Scientist: The target is cysteine dioxygenase from Actinomadura: MVPDLTMRGQDDPHGRAVAVRPPTAGQLAARVRELAARPDEWWRLVRFDADRPRNVPLDDETWLTTWLTTWPPGHGGTVHGGVSTLVAGELAVVTITERGVTERPLRANRVRVHGASQALTNPGPAFAVSLHAGVAR

The starting minibinder is: GKSLIIKLYAKASQFIFDALAGKDSPEDAKNTMDSKMEEFEEKIIEYLSKDDDGEEAEEILKEIMQRIESYFEMFMKLFEAQ

This is the structural model for those sequences.
């Protein structure tokens, strides 16, 4: 006699079902686009740091996180996973190849989706501000 | 040098931005900006007068004030676009 209970008796998929799915790239892009269109939700939270890029959290949802980054002139850093948009100043994507280093300017108010990581730098004379969204956790 | 300019610019931007927090209208924000720019100019002059090079200090002050004004105008346009 082989009891079915050994295979199914402890299974409670509804009690442990994943209630939160990861956001899609489109949902992240939509959230960043919404924030960029409503600067009154974040502009008072902007923090300037002359020595390094500064991240400021905006939303801390259970399924996604949003933040802004300020970039002093001539400074750069790596942005991991998710989407980004430039809302003030200048930023460029830094690409390192065997032939050298290239910098490609970002267009303001255009959402960029990056799957892994992306190196950015501020080539301009003023602080830059960017908005970001990513998967929570 | 350039590092000093960036540091003063960051401090000035933060000072003015914090003072603007809570303003409800572009007119109030502009009036606050004008008042704070004058106050901040005095503070920069005092800070720079501790150096021995007053002519370089004036050029640094001018560049900092121009950067802050341009940056603030950009933010005011974002605020008004709502």
């Amino acid at each position: 006699m082989v009891p079915d209970l050994t295979m199914r008796g402890q299974d409670d998929p509804h009690g442990r079902a994943v209630a939160v799915r990861p956001p899609t790239a489109g949902q992240l892009a939509a959230r960043v686009r919404e924030l960029a269109a409503r600067p009154d939700e974040w502009w008072r939270l902007v923090r300037f740091d002359a020595d390094r890029p500064r991240n400021v959290p905006l939303d801390d949802e259970t399924w996604l996180t949003t933040w802004l980054t300020t970039w002093p002139p001539g400074h750069g850093g790596t942005v991991h996973g998710g989407v980004s948009t430039l809302v003030a100043g200048e930023l460029a994507v830094v690409t390192i190849t065997e032939r050298g280093v290239t910098e490609r300017p970002l267009r303001a108010n255009r959402v960029r989706v990056h799957g892994a990581s992306q190196a950015l730098t501020n080539p301009g004379p003023a602080f830059a501000v960017s908005l970001h969204a990513g998967v929570a956790r | 040098g350039k590092s000093l300019i960036i540091k003063l610019y960051a401090k000035a931007s933060q000072f003015i931005f914090d003072a603007l927090a809570g303003k409800d209208s572009p007119e109030d924000a502009k009036n606050t900006m004008d008042s704070k720019m004058e106050e901040f100019e005095e503070k920069i002059i005092e800070y720079l007068s501790k150096d021995d090079d007053g002519e370089e200090a004036e050029e640094i002050l001018k560049e900092i004030m121009q950067r802050i004004e341009s940056y603030f105008e950009m933010f005011m346009k974002l605020f008004e676009a709502q």

Colleague: Every structure and binding outcome here is computed rather than measured.

Scientist: If F17Q+L20I+Q82N were made, would binding suffer?

Colleague: No, predicted binding improves, making this the template. On the binder's first helix, Phe17 only packed, whereas Gln17 hydrogen-bonds to the backbone of target Trp43 and Arg44, plausibly outweighing a lost salt bridge nearby. Ile20 still touches target Trp43, while terminal Asn82 loses steady contact.

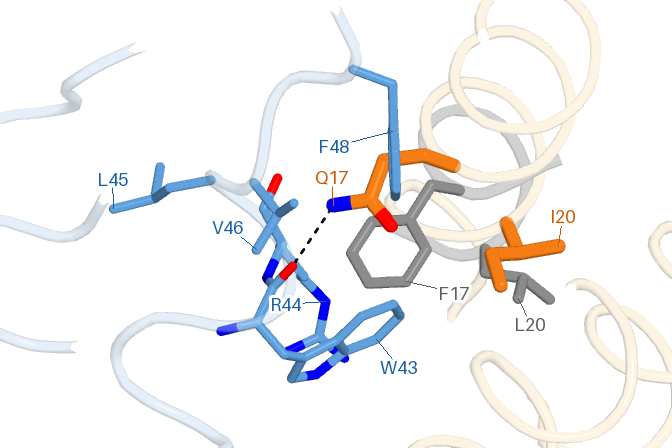
F17Q and L20I beside target Trp43, Arg44 and Phe48, with old side chains gray, new ones orange and target residues blue. In every panel, a dashed line is a polar contact in that particular model; only those that persist from model to model count as bonds in the text.

Scientist: Does I6F+Q14I leave binding intact?

Colleague: No, predicted binding is badly impaired, with no reliable placement. Phenylalanine may crowd target Ala50 and Pro73, and isoleucine cannot replace Gln14's hydrogen bond to the target's Phe48 backbone.

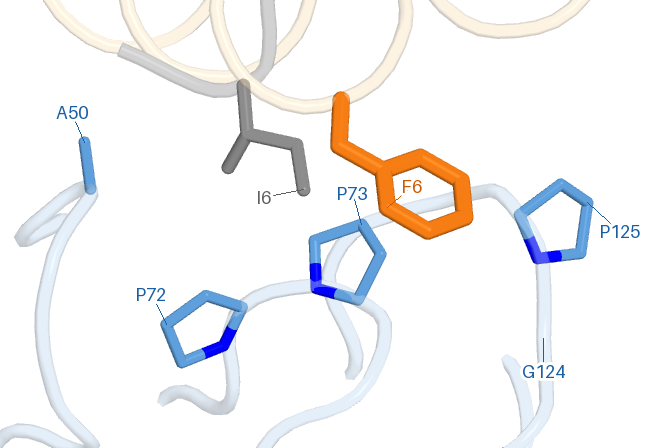
I6F near target Ala50 and Pro73.

Scientist: Is the A10E+E63Y+F79D variant a stronger binder?

Colleague: No, it's predicted to be far weaker, without a convincing pose. Binder Ala10 nestles against target Phe48, Ala50 and Phe127, and Phe79 against target Trp43; charges probably suit neither site. Binder Glu63 makes little contact.

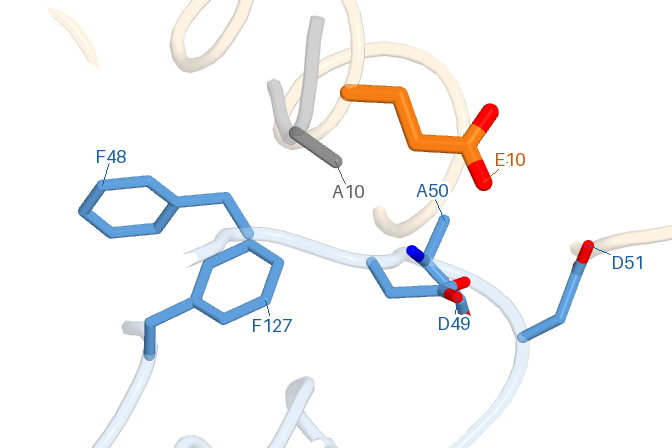
A10E, overlaid on the template's pose, near target Phe48, Ala50 and Phe127.

Scientist: Is I6S+A10F+Q14V something I'd regret ordering?

Colleague: Probably; modelled binding drops sharply and placement is uncertain. The binder's Ser6 offers less packing surface, Phe10 may overfill alanine's space, and Val14 cannot make glutamine's hydrogen bond.

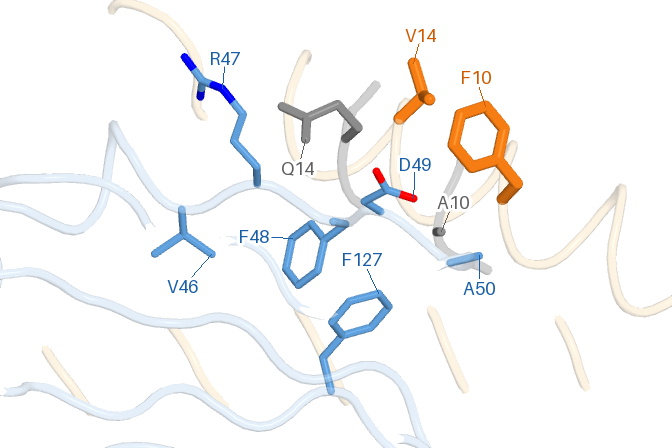
A10F and Q14V near target Arg47, Phe48 and Phe127.

Scientist: Would binding suffer with Y9H+Q14M+I20V?

Colleague: Yes, severely in the prediction, which finds no dependable pose. Binder Tyr9 hydrogen-bonds to the target's Phe127 backbone and Ile20 touches target Trp43, but losing the binder's Gln14 amide is the recurring suspect.

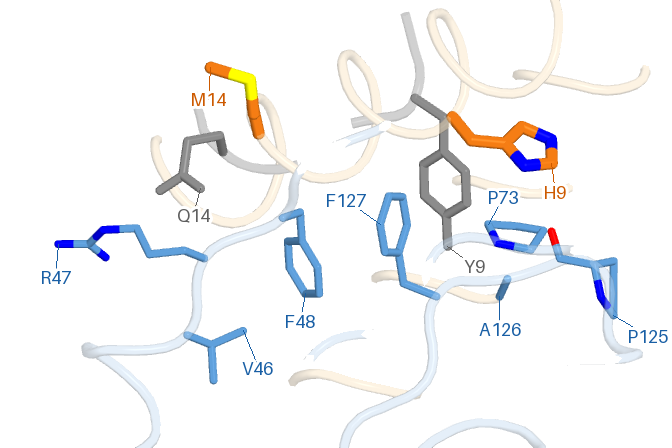
Y9H and Q14M near target Phe48, Pro73 and Phe127.

Scientist: Does binding survive A10K+E63D+M74Y?

Colleague: No, predicted binding falls steeply, leaving the docking unclear. Binder Glu63 and Met74 only graze the target, so I suspect the long, charged lysine in alanine's nonpolar niche.

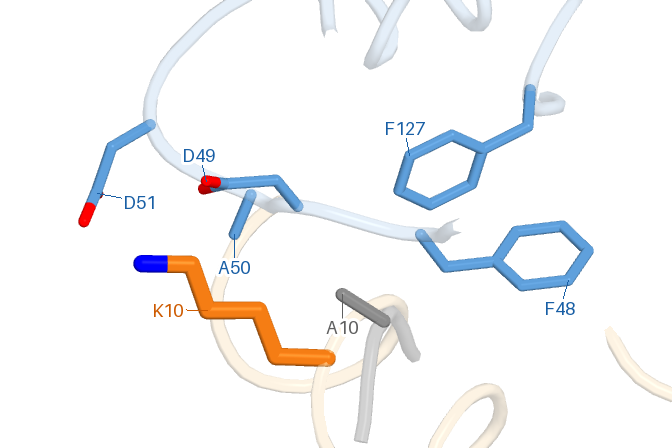
A10K, overlaid on the template's pose, near target Phe48, Ala50 and Phe127.

Scientist: Is Y71F+L78H a stronger binder?

Colleague: Yes, it's predicted to be stronger and becomes the template. On the binder's third helix, Phe71 keeps tyrosine's contacts with target Phe48 and Ala88 and adds Val46 and Val129. Shedding the hydroxyl plausibly suits that greasy patch. His78 retains target Pro39 but loses Asp40.

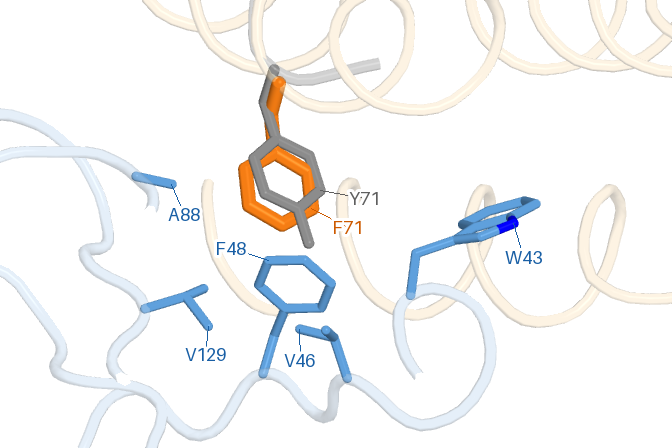
Y71F among target Val46, Phe48, Ala88 and Val129.

Scientist: Would I regret ordering A21S+M74S+F79I?

Colleague: Probably; expected binding is much worse, with no trustworthy pose. In the template, Ala21 meets target Arg44, Met74 meets target Ala88, and Phe79 covers target Trp43 and Arg44. These contacts don't single out a culprit.

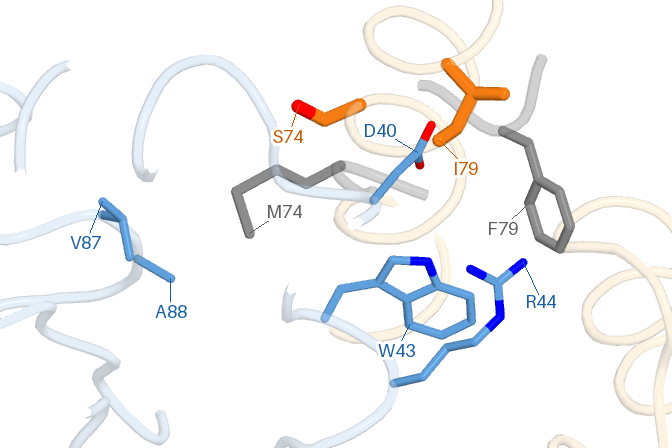
F79I and M74S, overlaid on the template's pose, near target Trp43, Arg44 and Ala88.

Scientist: If Y9L+M74I+H78L were made, would binding suffer?

Colleague: Yes, heavily, in a prediction too uncertain to show contacts. Binder Leu9 cannot make tyrosine's hydrogen bond, and the other substitutions alter side chains facing target Ala88 and Pro39. The cause is unresolved.

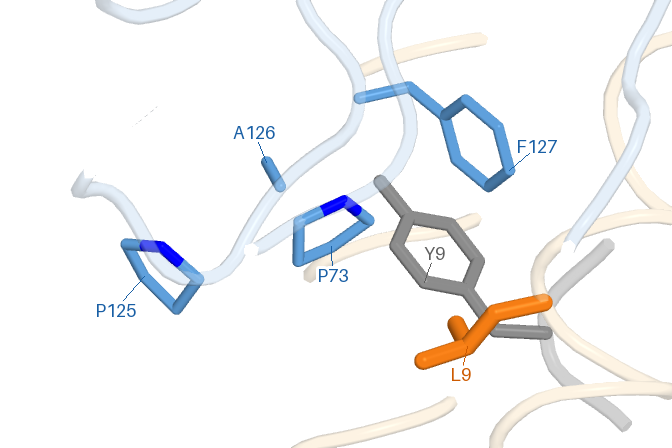
Y9L, overlaid on the template's pose, near target Pro73, Ala126 and Phe127.

Scientist: Does A10S+R67S+F71I leave binding intact?

Colleague: No, modelled binding deteriorates greatly and the pose is doubtful. Binder Arg67 rests on target Pro125 and Ala126, but likelier causes are a polar serine replacing Ala10 and the loss of Phe71's broad ring.

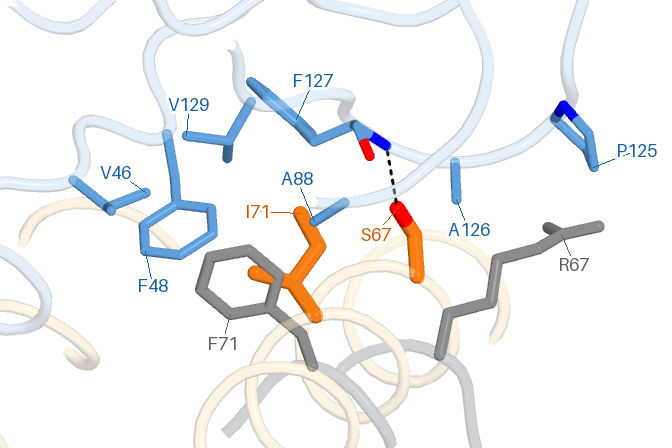
F71I and R67S near target Phe48, Pro125 and Val129.

Scientist: Is Y9T+I64T+F79I a stronger binder?

Colleague: Yes, stronger by prediction, so it's the new template. Binder Thr9 gives up tyrosine's hydrogen bond and touches only target Phe127, Ile79 keeps target Trp43, and position 64 has no steady contact either way. Binder Phe71, Met74 and Phe75 gain contacts, so the smaller side chains may let the third helix settle better.

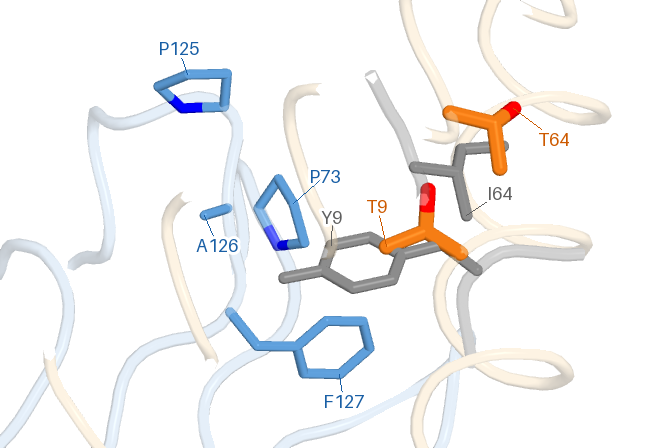
Y9T and I64T, with target Pro73, Ala126 and Phe127.

Scientist: Is Q14W+R67V+H78M an order I'd regret?

Colleague: Probably; predicted binding is far worse, without a credible placement. In this template, His78 hydrogen-bonds to target Asn109 and the Ala36 backbone, while Gln14 and Arg67 bond to the target's Phe48 and Pro125 backbones. These hydrophobic replacements probably forfeit those bonds.

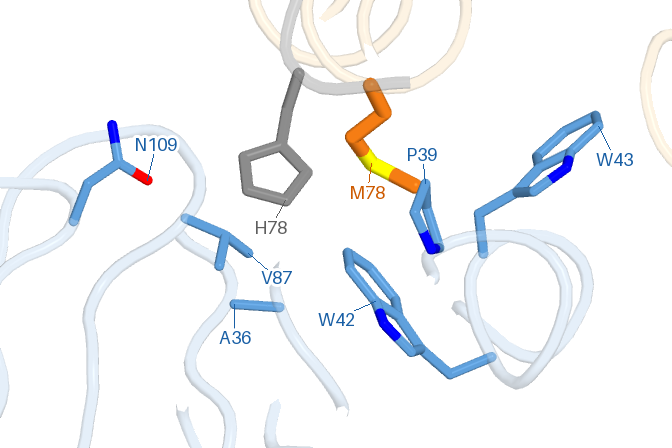
H78M, overlaid on the template's pose, near target Ala36, Trp42 and Asn109.

Scientist: Would Q17Y+K23M+R67L hurt binding?

Colleague: Yes, greatly, according to a prediction with no settled pose. Tyrosine probably cannot reproduce binder Gln17's bonds to the target's Trp43 and Val46 backbone. Leu67 lacks arginine's donors, whereas binder Lys23 bonds through its backbone, which methionine retains.

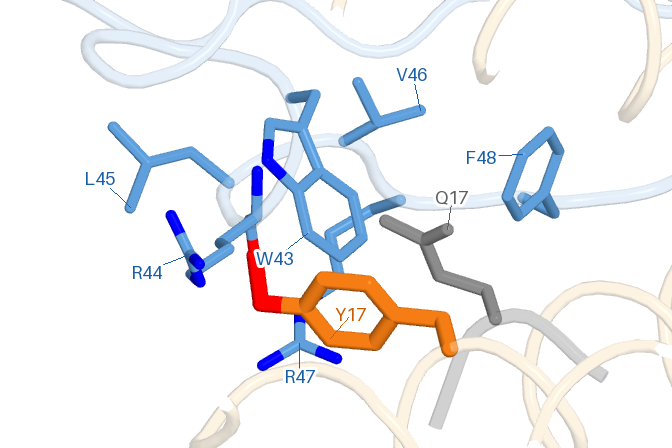
Q17Y near target Trp43, Val46 and Phe48.

Scientist: Does A29I+R67A+M74S preserve binding?

Colleague: Yes, and predicted binding improves, giving a new template. Ile29, on the binder's second helix, reaches target Trp43, which alanine didn't. Ser74 trades packing for a hydrogen bond to the target's Gly89 backbone, and Ala67 swaps target Pro125 for Ala126. Binder Asp24 also gains a salt bridge with target Arg44. The gains can't be credited separately.

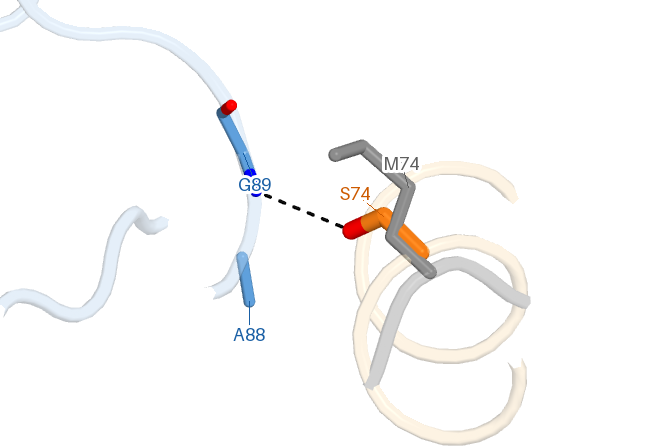
M74S beside target Ala88 and Gly89.

Scientist: Is D24W+F71Y+F72D a stronger binder?

Colleague: No, it's computed to be far weaker and can't be placed reliably. The binder loses Asp24's salt bridge, regains a hydroxyl in the nonpolar patch, and takes a charge at position 72 that might destabilize its fold.

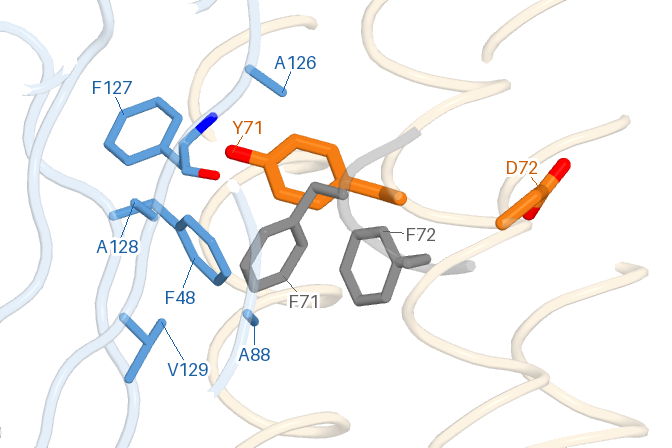
F71Y and F72D, overlaid on the template's pose, near target Phe48, Phe127 and Val129.

Scientist: Would I regret Q17N+D24Y+F72Y?

Colleague: Probably; predicted binding is much worse. Binder Asn17 keeps target Phe48 but loses both backbone hydrogen bonds, presumably being too short. Tyr24 loses the salt bridge and only brushes target Trp43, and Tyr72 makes no lasting contact.

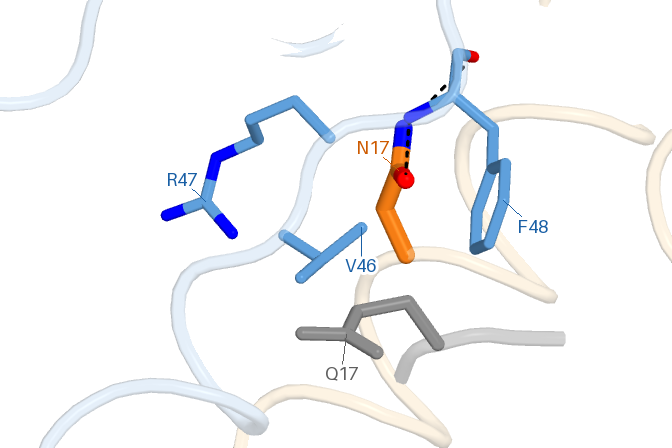
Q17N, with the old binder overlaid on the new pose, near target Val46 and Phe48.

Scientist: If I6S+I29M+A67M were made, would binding suffer?

Colleague: Yes, by a large predicted margin. Binder Ser6 trades packing against target Ala50 and Pro73 for a hydrogen bond to Asp51. Met29 keeps target Trp43, and Met67 moves to target Pro73. Binder Ala10 loses all its packing, suggesting the first helix shifts.

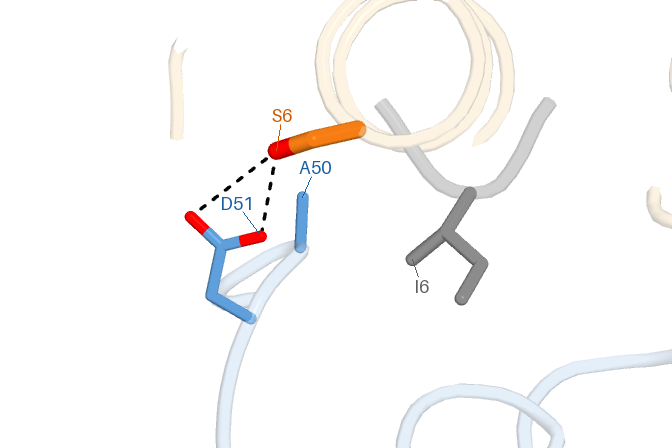
I6S, with the old binder overlaid on the new pose, near target Ala50 and Asp51.

Scientist: Does S13P+I29Y+F75L leave binding intact?

Colleague: No, modelled binding is severely impaired. Binder Pro13 adds target Phe127 but may distort its helix. Tyr29 still touches target Trp43, while Leu75 loses phenylalanine's contacts with target Trp43 and Val46, gaining Trp42.

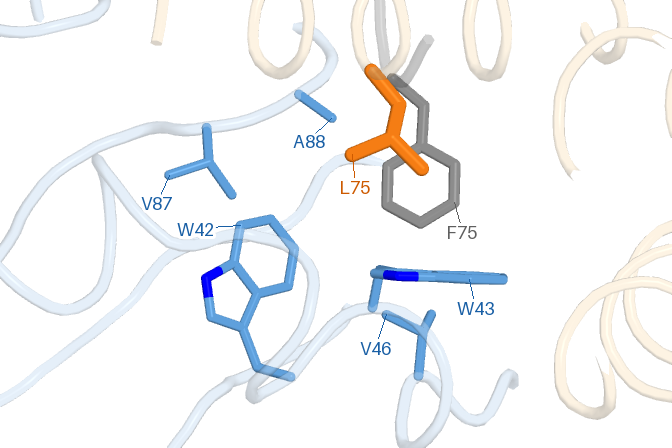
F75L among target Trp42, Trp43, Val46 and Ala88.

Scientist: Which design is best overall?

Colleague: The template that A29I+R67A+M74S produced, predicted to bind far better than the start, with a confident interface: GKSLIIKLTAKASQFIQDAIAGKDSPEDIKNTMDSKMEEFEEKIIEYLSKDDDGEEAEEILKETMQAIESFFESFMKHIEAN

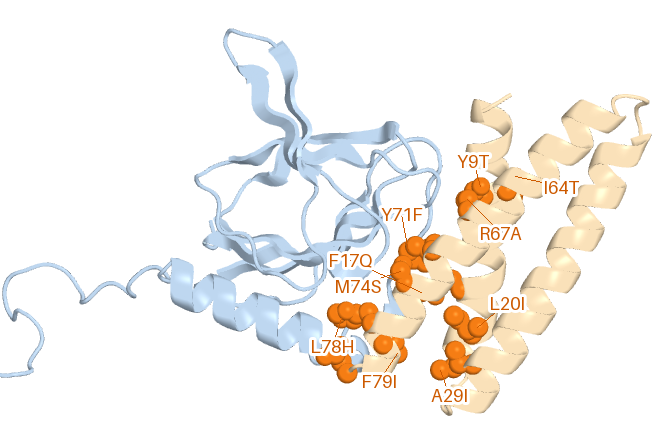
The final complex, with the target pale blue, the binder pale orange and side chains differing from the start as orange spheres.

Scientist: What does this target want from a binder?

Colleague: The predictions favor nonpolar cover for its aromatic residues, plus hydrogen bonds to its exposed backbone. On the binder, that means Ile6 and a small Ala10 by target Ala50, Phe71 against target Phe48 and Phe127, and Ile20, Ile29, Phe75 and Ile79 around target Trp43.

Glutamines at binder positions 14 and 17 reach the target's Trp43-to-Phe48 backbone. Binder Ser74 and His78 add hydrogen bonds, Asp24 pairs with target Arg44, and positions 9 and 67 can be small.

The predictions disfavor bulk or polarity at position 10, replacing either glutamine, losing the Asp24 charge, shrinking the rings at 71 and 75, and proline in the first helix. Every candidate combines substitutions, so these preferences for individual positions remain inferences.